# Mutating a nanobody against guanylate kinase

The target was guanylate kinase from the PVC group.

Target sequence: MTRRRRPVLLIISAPSGTGKTTLAKRLLAEFKRMRRCITCTTRPRRPGEINGRDYIFLDEAEFQRRAAQGYFLEHAKVHGHCYGTPRLRVEQALSDGCDLLLAIDVQGAAQIRKLISRAPGSILAEAFVDVFVAPPSMAALKARLEKRGQDDRATMHLRLRNAAREMACARCYRYLVVNERLAAALASLRAIILAEHCRREGG

Starting nanobody, numbered sequentially along the chain: EVQLVESGGGLVQPGGSLTLSCAASGFTFSDYIMAWYRQAPGKKRELVAYILSSGSPNYMKSVKGRFTISRDNAKNSVYLQMNSLRAEDTAVYYCAAVPGKGFTYYWGQGTLVTVSS

The two are predicted to dock like this:
């Protein structure tokens, strides 16, 4: 016998190097009812990956058939491979009372935002919570990337331009979390999740 | 024009069984994902089950093992076999087609299922 609470589809976007992956791992470890949203990919399975757990691995033809059928909330081509978030599997998990975490780029988040704006009473729209995780400043991000020492000048410039473009998208998100200290950023994300579970339908 | 027509709803006792049918027209049925949703009084419409064009099914946790979705692409029909029915299964059940493009599902008018002694 489980008391129903509002399910959460937590969307996290962040510039590269902002700690999104670490935050996602920490949230999944803390929230027992939250699961990573499993996406489809045309990328070949790597050793140790399990179909249906890490990704749903599809060939290109099947991916395109599903895309044409409206199977995906969002999909994109990344480094020569397709990735897509399965719409009905997300709806099913939310209906079963699970929370979901989906770490995607700003363009994927925009696709979902557009879809739910046209379906305001849907379980997706009711559960949708988008958070942009930002570095404390562009200067702080630059300093972090320089400290790693892995990039030449042209690559560094490109990463900073991409980060600035992504930061400009932050105002479309319901929440902004600045990741200056990991523990403080995690506390902010925890507070958002807990508050959203308490949100009343219809206001 | 897309049309989805549900049938087979009715009154059934707890523990009973019921089969819902949905006849589809106005599109190439075999290309579409088909789904059953339900809406109980005072609640949001929720997904119950769906079935890919390949015939691969998926179920909401509370109905898994009790309900079976199937499709017959030659007859443009999707079915929901409901066994071991409970009072909480009482709802209007809607057939839905997920379009290949766009953001709008196509819906039937619904068929009422009442589980009561």
């Amino acid at each position: 016998m489980t008391r129903r609470r509002r399910p959460v589809l937590l969307i996290i976007s962040a510039p590269s190097g902002t700690g999104k992956t670490t935050l996602a791992k920490r949230l999944l470890a803390e929230f027992k009812r939250m699961r990573r949203c499993i996406t489809c990919t045309t990328r070949p399975r790597r050793p140790g990956e399990i179909n249906g757990r890490d990704y749903i691995f599809l060939d290109e033809a099947e991916f395109q058939r599903r895309a044409a059928q409206g199977y995906f909330l969002e999909h994109a081509k990344v480094h020569g491979h397709c990735y897509g978030t399965p719409r009905l599997r997300v709806e099913q998990a939310l209906s079963d009372g699970c929370d979901l975490l989906l770490a995607i780029d700003v363009q994927g988040a925009a696709q979902i935002r557009k879809l739910i704006s046209r379906a305001p009473g849907s379980i997706l729209a009711e559960a949708f919570v988008d958070v942009f995780v930002a570095p404390p400043s562009m200067a702080a991000l630059k300093a972090r990337l320089e400290k790693r020492g892995q990039d030449d000048r042209a690559t560094m410039h490109l990463r900073l331009r991409n980060a600035a473009r992504e930061m400009a998208c932050a105002r479309c998100y319901r929440y902004l979390v600045v990741n200056e200290r990991l523990a403080a950023a995690l506390a902010s994300l925890r507070a958002i999740i807990l508050a959203e579970h308490c949100r009343r339908e219809g206001g | 024009e897309v049309q989805l027509v549900e049938s087979g709803g009715g009154l059934v006792q707890p523990g009973g069984s019921l089969t819902l049918s949905c006849a589809a027209s106005g599109f190439t049925f075999s290309d579409y994902i088909m789904a059953w949703y339900r809406q109980a009084p005072g609640k949001k419409r929720e997904l119950v089950a769906y079935i890919l064009s390949s015939g691969s099914p998926n179920y909401m946790k509370s109905v898994k093992g009790r309900f079976t979705i199937s499709r017959d692409n030659a007859k443009n029909s999707v079915y929901l076999q409901m066994n071991s029915l409970r009072a909480e299964d009482t709802a209007v059940y809607y057939c839905a087609a997920v379009p290949g493009k766009g953001f709008t599902y196509y819906w039937g008018q619904g068929t009422l299922v009442t589980v009561s002694s």

Every structure described here, and every gain, loss or lack of change, was estimated by computation rather than measured.

## Asp31Asn

Replacing Asp31 in CDR1 with asparagine was predicted to be harmless, though no improvement. The aspartate had been hydrogen-bonded to target Gln69 through its backbone, whereas the asparagine only grazed that residue. Neither the charge nor that bond appeared to be essential, and the starting design remained the reference, the best design so far.

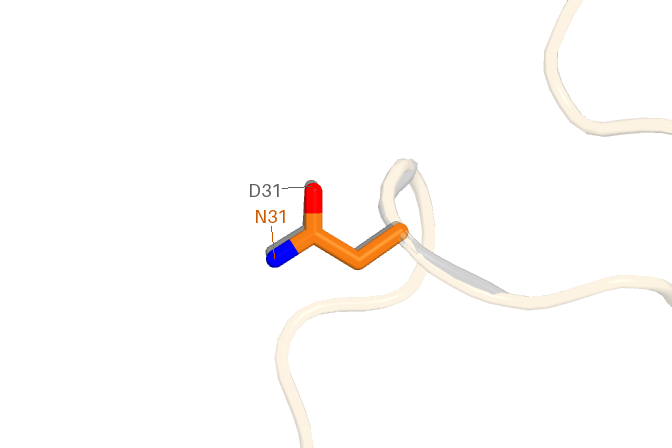
Asp31Asn, with the old binder laid onto the new pose, the old side chain gray and the new one orange; target residues, blue in other close-ups, are too distant to be drawn. In every panel, a dashed line is a polar contact in that particular model; some don't hold up in repeat predictions, and the text doesn't count them.

## Val98Phe/Gly100Tyr

The CDR3 pair Val98Phe/Gly100Tyr was disfavored by the calculation. In the reference, Val98 lay at the edge of contact with target Gln69, Gly70 and Leu88, and Gly100 formed a backbone-to-backbone hydrogen bond with target Gly70. The variant could not be placed reliably. Two aromatic rings may have crowded this close approach, but the loss could not be assigned to either mutation, and both were dropped.

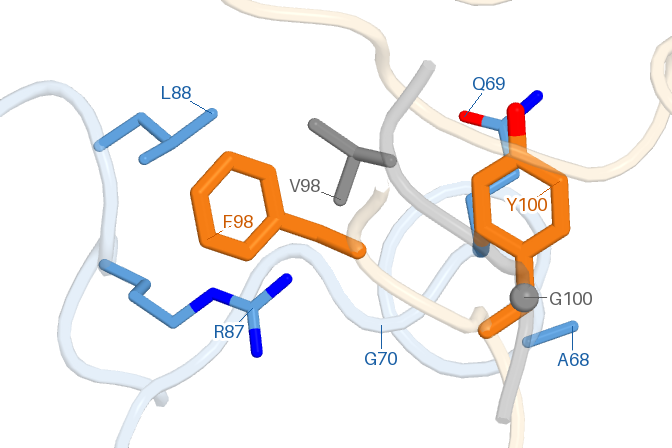
Val98Phe/Gly100Tyr beside target Ala68, Gln69, Gly70, Arg87 and Leu88.

## Tyr105Trp

With Tyr105Trp in CDR3, the nanobody was predicted to bind worse. The tyrosine had rested against Arg87 and Leu88 on a target helix and formed a hydrogen bond with Glu91 on the same stretch. Tryptophan is bulkier and lacks the hydroxyl, so it may have fitted poorly, although there was no trustworthy model of the complex to show this. Tyrosine was retained.

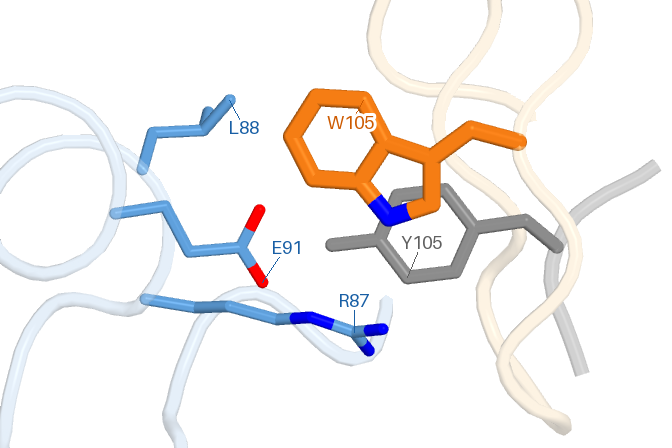
Tyr105Trp with target Arg87, Leu88 and Glu91.

## Leu52Asp

The CDR2 mutation Leu52Asp was computed to be neutral. Leucine had packed against target Tyr71; aspartate gave up that contact and merely brushed target Arg66, without forming a salt bridge. Binder Ser53 also lost its hydrogen bond to target Gln69. In exchange, binder Asp31 settled against target Arg65, and binder Tyr50 gained packing and a hydrogen bond with target Gln92. These changes may have offset one another, and the reference stood.

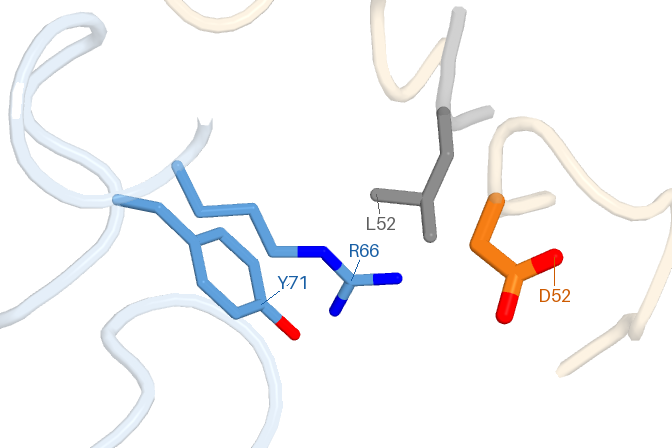
Leu52Asp near target Arg66 and Tyr71.

## Tyr50Thr/Leu52Val

A variant carrying Tyr50Thr/Leu52Val in CDR2 was less likely to bind, by the model, and was set aside. Tyr50 had leaned on target Leu88, and Leu52 on target Tyr71. Shorter, beta-branched side chains would plausibly cover less of this nonpolar surface, but the new arrangement was too uncertain to inspect. The earlier tolerance of aspartate at position 52 cast some suspicion on Tyr50Thr without isolating its effect.

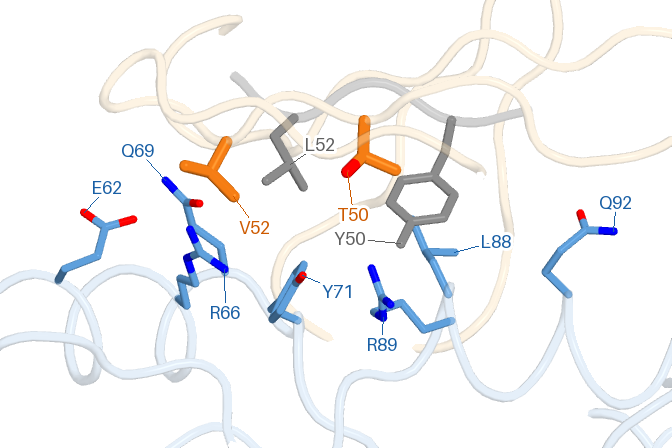
Tyr50Thr/Leu52Val among target residues including Arg66, Tyr71, Leu88 and Gln92.

## Asn58Phe

Asn58Phe, in CDR2, left predicted binding about the same and was not adopted. The asparagine had made only glancing contact with target Arg89 and Gln92, while the phenyl ring lay against Arg89. Elsewhere, the backbone hydrogen bond to target Gln92 passed from binder Tyr59 to Leu47. Binder Tyr37 lost its hydrogen bond to target Glu91, and binder Lys44 its salt bridge to target Glu126, so the added packing came at a possible cost.

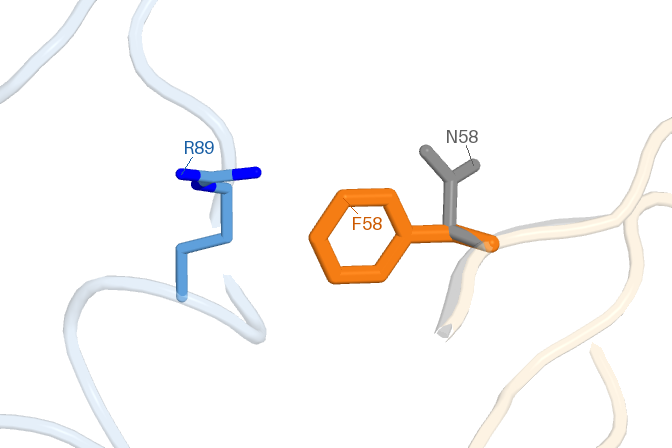
Asn58Phe and target Arg89, with the old binder laid onto the new pose.

## Asn58Ile/Val98Asn

Combining Asn58Ile in CDR2 with Val98Asn in CDR3 was computed to be unfavorable. Both original residues had touched the target only lightly, and the variant yielded no dependable pose, so the contacts did not explain the result. Val98 had now been replaced in two disfavored pairs, which hinted at a role in shaping CDR3, but it had not been changed alone. Neither mutation was kept.

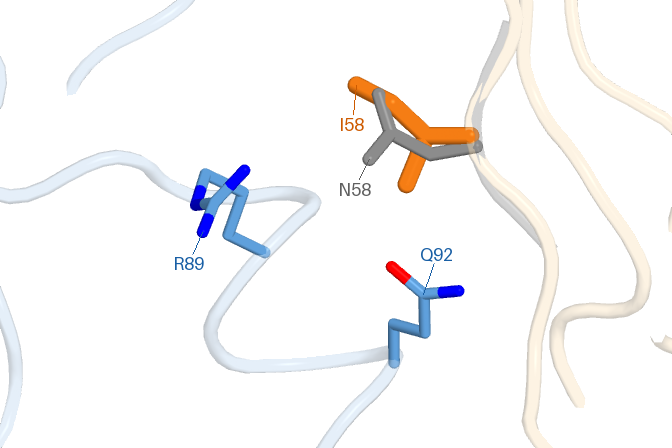
Asn58Ile near target Arg89 and Gln92, with the variant laid onto the earlier design's pose.

## Pro99Tyr

Pro99Tyr in CDR3 was predicted to be harmful. The proline had scarcely reached target Gln69 and Gly70, and the tyrosine variant had no well-defined position on the target. Because proline restricts the backbone, its value may have lain in holding the loop's shape; alternatively, tyrosine may have been too large. Proline stayed.

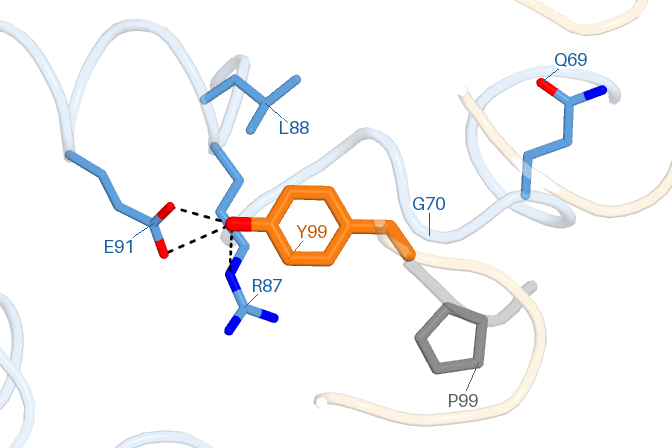
Pro99Tyr with target Gln69, Gly70, Arg87, Leu88 and Glu91.

## Asn58Gly

The calculation neither favored nor disfavored Asn58Gly. In place of the asparagine's faint contacts with target Arg89 and Gln92, glycine kept only marginal contact with Gln92, while binder Phe103 picked up packing against target Lys114. Since the side chain could be removed without apparent cost, it had probably contributed little. The reference was unchanged.

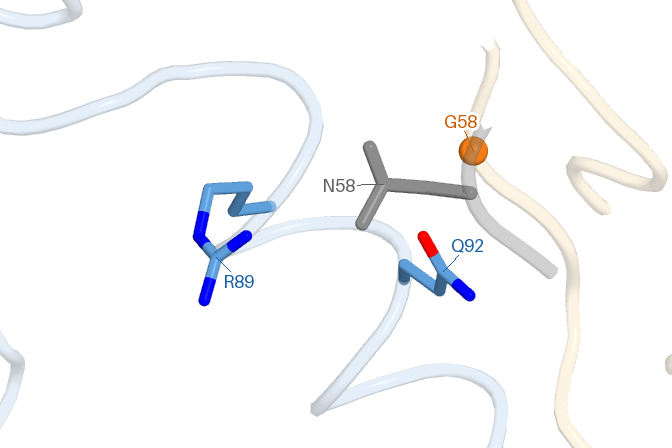
Asn58Gly beside target Arg89 and Gln92.

## Asp31Leu

The CDR1 variant Asp31Leu was predicted to bind about as well as the reference and did not replace it. The backbone hydrogen bond to target Gln69 gave way to a slight touch, and binder Lys44 gained a salt bridge with target Glu201. Acidic, amide and hydrophobic side chains had all fared alike at position 31, suggesting little chemical preference there.

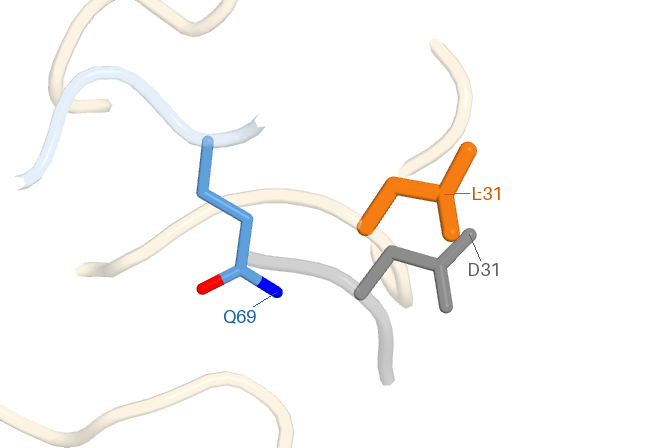
Asp31Leu next to target Gln69.

## Asn58Asp

With Asn58Asp, the nanobody was predicted to bind far better. Where asparagine had hardly engaged the target, aspartate formed a salt bridge with its helical residue Arg89. Asparagine and aspartate are nearly the same size, and neither phenylalanine nor glycine had helped, so the negative charge was the likely source of the gain.

Binder Tyr50 also gained packing against target Tyr71, while binder Glu46 came near the like-charged target Asp96. The backbone bond to target Gln92 moved from binder Tyr59 to Leu47, and the links from binder Tyr37 and Lys44 to target Glu91 and Glu126 were lost. That shift and those losses had also accompanied the neutral Asn58Phe, making them an unlikely explanation. This variant became the reference.

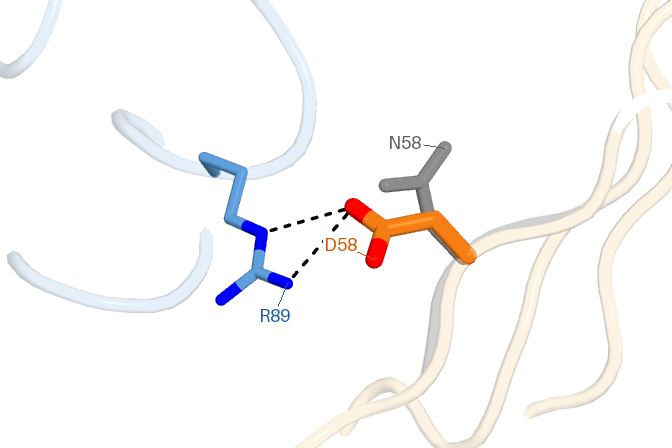
Asn58Asp and target Arg89, with the old binder laid onto the new pose.

## Phe103Leu

Added to the Asp58 design, Phe103Leu in CDR3 was predicted to be helpful. Phenylalanine had lain against target Leu115 and Arg118. Leucine kept the Leu115 contact and reached target Ala119 and Leu124, while the backbone of binder Gly102 gained a hydrogen bond to target Arg87. The smaller, branched side chain seemed to nest better in this aliphatic patch than a flat ring did. It was carried forward alongside Asp58.

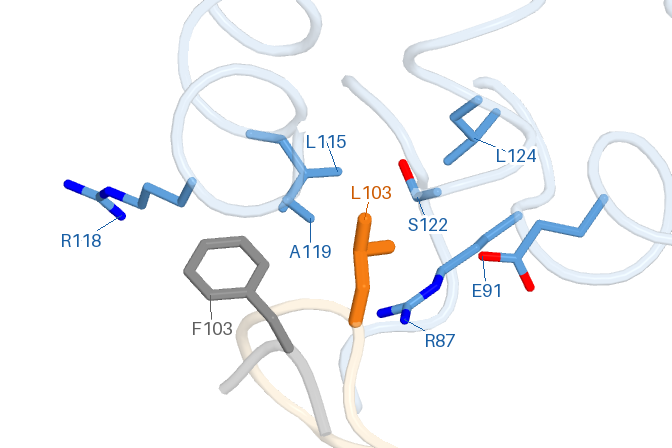
Phe103Leu among target residues including Arg87, Leu115, Arg118, Ala119 and Leu124.

## Leu52Phe/Gly100Pro

The calculation favored Leu52Phe/Gly100Pro, which altered CDR2 and CDR3 together. In the current reference, Leu52 packed against target Arg66 and Tyr71, and phenylalanine kept the same partners. Gly100 by now only skimmed target Gln69 and Gly70, whereas proline packed against Gln69. The backbones of binder Asp31 and Tyr32 gained hydrogen bonds to that glutamine, and binder Tyr50 bonded to target Arg89.

An aromatic ring can pair well with both arginine and tyrosine, and proline may have stiffened CDR3 in a suitable shape. Their separate contributions were unknown, and both entered the new reference with Asp58 and Leu103.

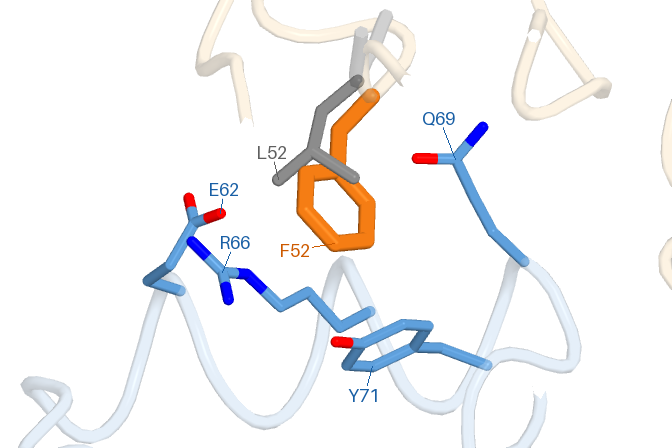
Leu52Phe with target Glu62, Arg66, Gln69 and Tyr71.

## Ser53Arg

Ser53Arg in CDR2 made no appreciable difference to predicted binding. Serine had hydrogen-bonded to target Gln69 through both backbone and side chain, and arginine preserved only the backbone bond. The same glutamine also lost its bond to the backbone of binder Tyr32 and its packing with binder Pro100. The network around it apparently had some slack, but arginine offered no advantage and was not kept.

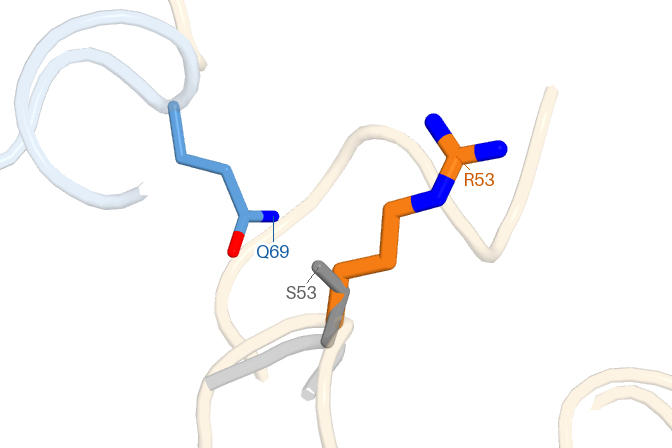
Ser53Arg beside target Gln69.

## Phe52Asn

Phe52Asn was computed to be strongly unfavorable. Asparagine formed a hydrogen bond to target Glu62 but surrendered the ring's packing against target Arg66 and Tyr71. The backbone bonds from binder Asp31 and Tyr32 to target Gln69 disappeared, as did the bond from binder Tyr50 to target Arg89. New hydrogen bonds from binder Ser56 to target Glu62, and from binder Lys44 to the backbone of target Ser95, evidently did not compensate.

A small polar residue, aspartate, had been tolerated here in the starting design. The importance of position 52 therefore seemed to depend on the surrounding interface. Phenylalanine was retained.

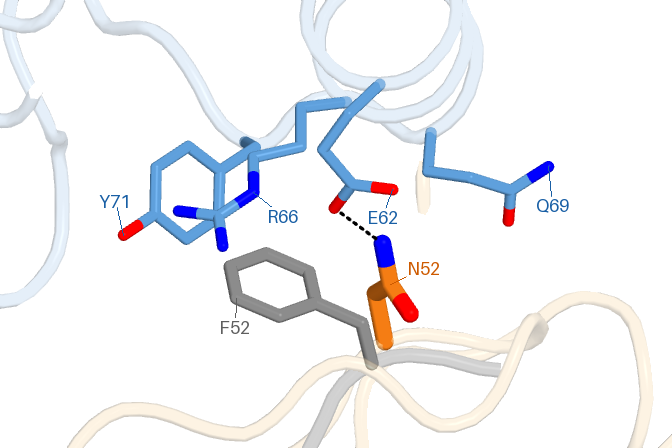
Phe52Asn with target Glu62, Arg66, Gln69 and Tyr71.

## Phe52Trp

By the model, Phe52Trp made the nanobody much less likely to bind. Tryptophan still packed against target Arg66 and Tyr71, but the contacts around it shifted. Target Tyr71 gained hydrogen bonds with the backbones of binder Ile33 and Val98, plus packing with Val98. Target Gln69 lost its bonds to the backbones of binder Asp31 and Tyr32, and its packing with Ile33. The larger ring may have displaced CDR1 from Gln69, an attachment also disrupted in the asparagine variant. The reference kept Phe52.

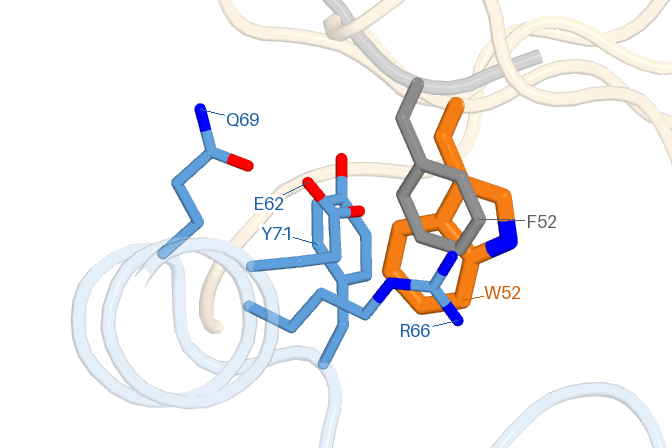
Phe52Trp with target Glu62, Arg66, Gln69 and Tyr71.

## Tyr105Glu

The CDR3 mutation Tyr105Glu was predicted to be harmless, with no gain over the reference. Tyrosine had packed against target Leu88 and hydrogen-bonded to target Glu91. Glutamate instead formed a salt bridge with target Arg87, at the price of lying near the negative charge of Glu91. Target Arg87 exchanged a backbone bond with binder Pro99 for one with Leu103, and binder Tyr50 lost its bond to target Arg89. Gains and losses plausibly cancelled, and tyrosine stayed.

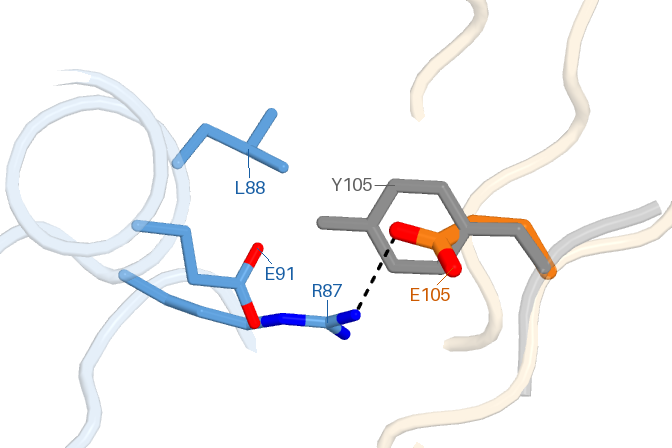
Tyr105Glu with target Arg87, Leu88 and Glu91.

## Leu52Phe/Asn58Asp/Gly100Pro/Phe103Leu

The best design overall carried these four mutations. It was predicted to bind far better than the starting nanobody, and its interface was modelled with confidence.

Final sequence: EVQLVESGGGLVQPGGSLTLSCAASGFTFSDYIMAWYRQAPGKKRELVAYIFSSGSPDYMKSVKGRFTISRDNAKNSVYLQMNSLRAEDTAVYYCAAVPPKGLTYYWGQGTLVTVSS

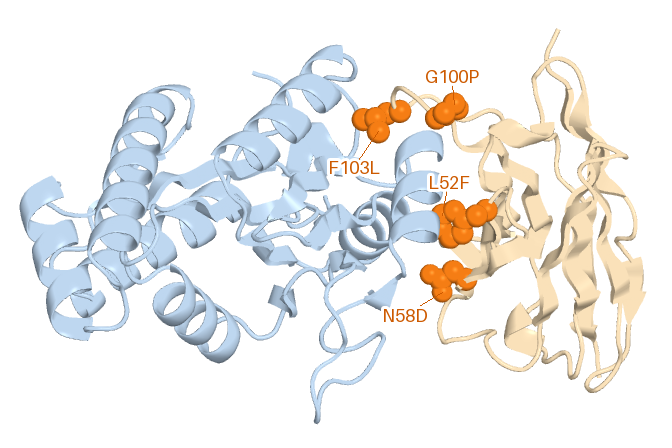
The whole final complex, with the target pale blue, the binder pale orange and the side chains that differ from the start shown as orange spheres.

## What the predictions favored

The clearest preference was for a negative charge, supplied by aspartate, at binder position 58 opposite target Arg89. At position 103, leucine was favored over phenylalanine for the patch formed by target Leu115, Ala119 and Leu124. At position 52, phenylalanine suited target Arg66 and Tyr71, although its advantage over leucine was seen only together with Pro100.

Around these positions, binder Leu47, Tyr50, Val98 and Tyr105 supplied nonpolar surface against target Leu88. Backbone hydrogen bonds tied binder residues 31, 32 and 53 to target Gln69, and residues 99 and 102 to target Arg87. The side chains at 31 and 53 tolerated the replacements tried.

The predictions argued most strongly against replacing Phe52 with either the small, polar asparagine or the larger tryptophan. They also disfavored tryptophan at 105, tyrosine at 99, and the paired mutations that removed Val98 or Tyr50. An added salt bridge was not always enough: glutamate at 105, beside a target acid, brought no predicted gain. Overall, the calculations favored a well-placed charge and closely fitted hydrophobic side chains over bulk alone.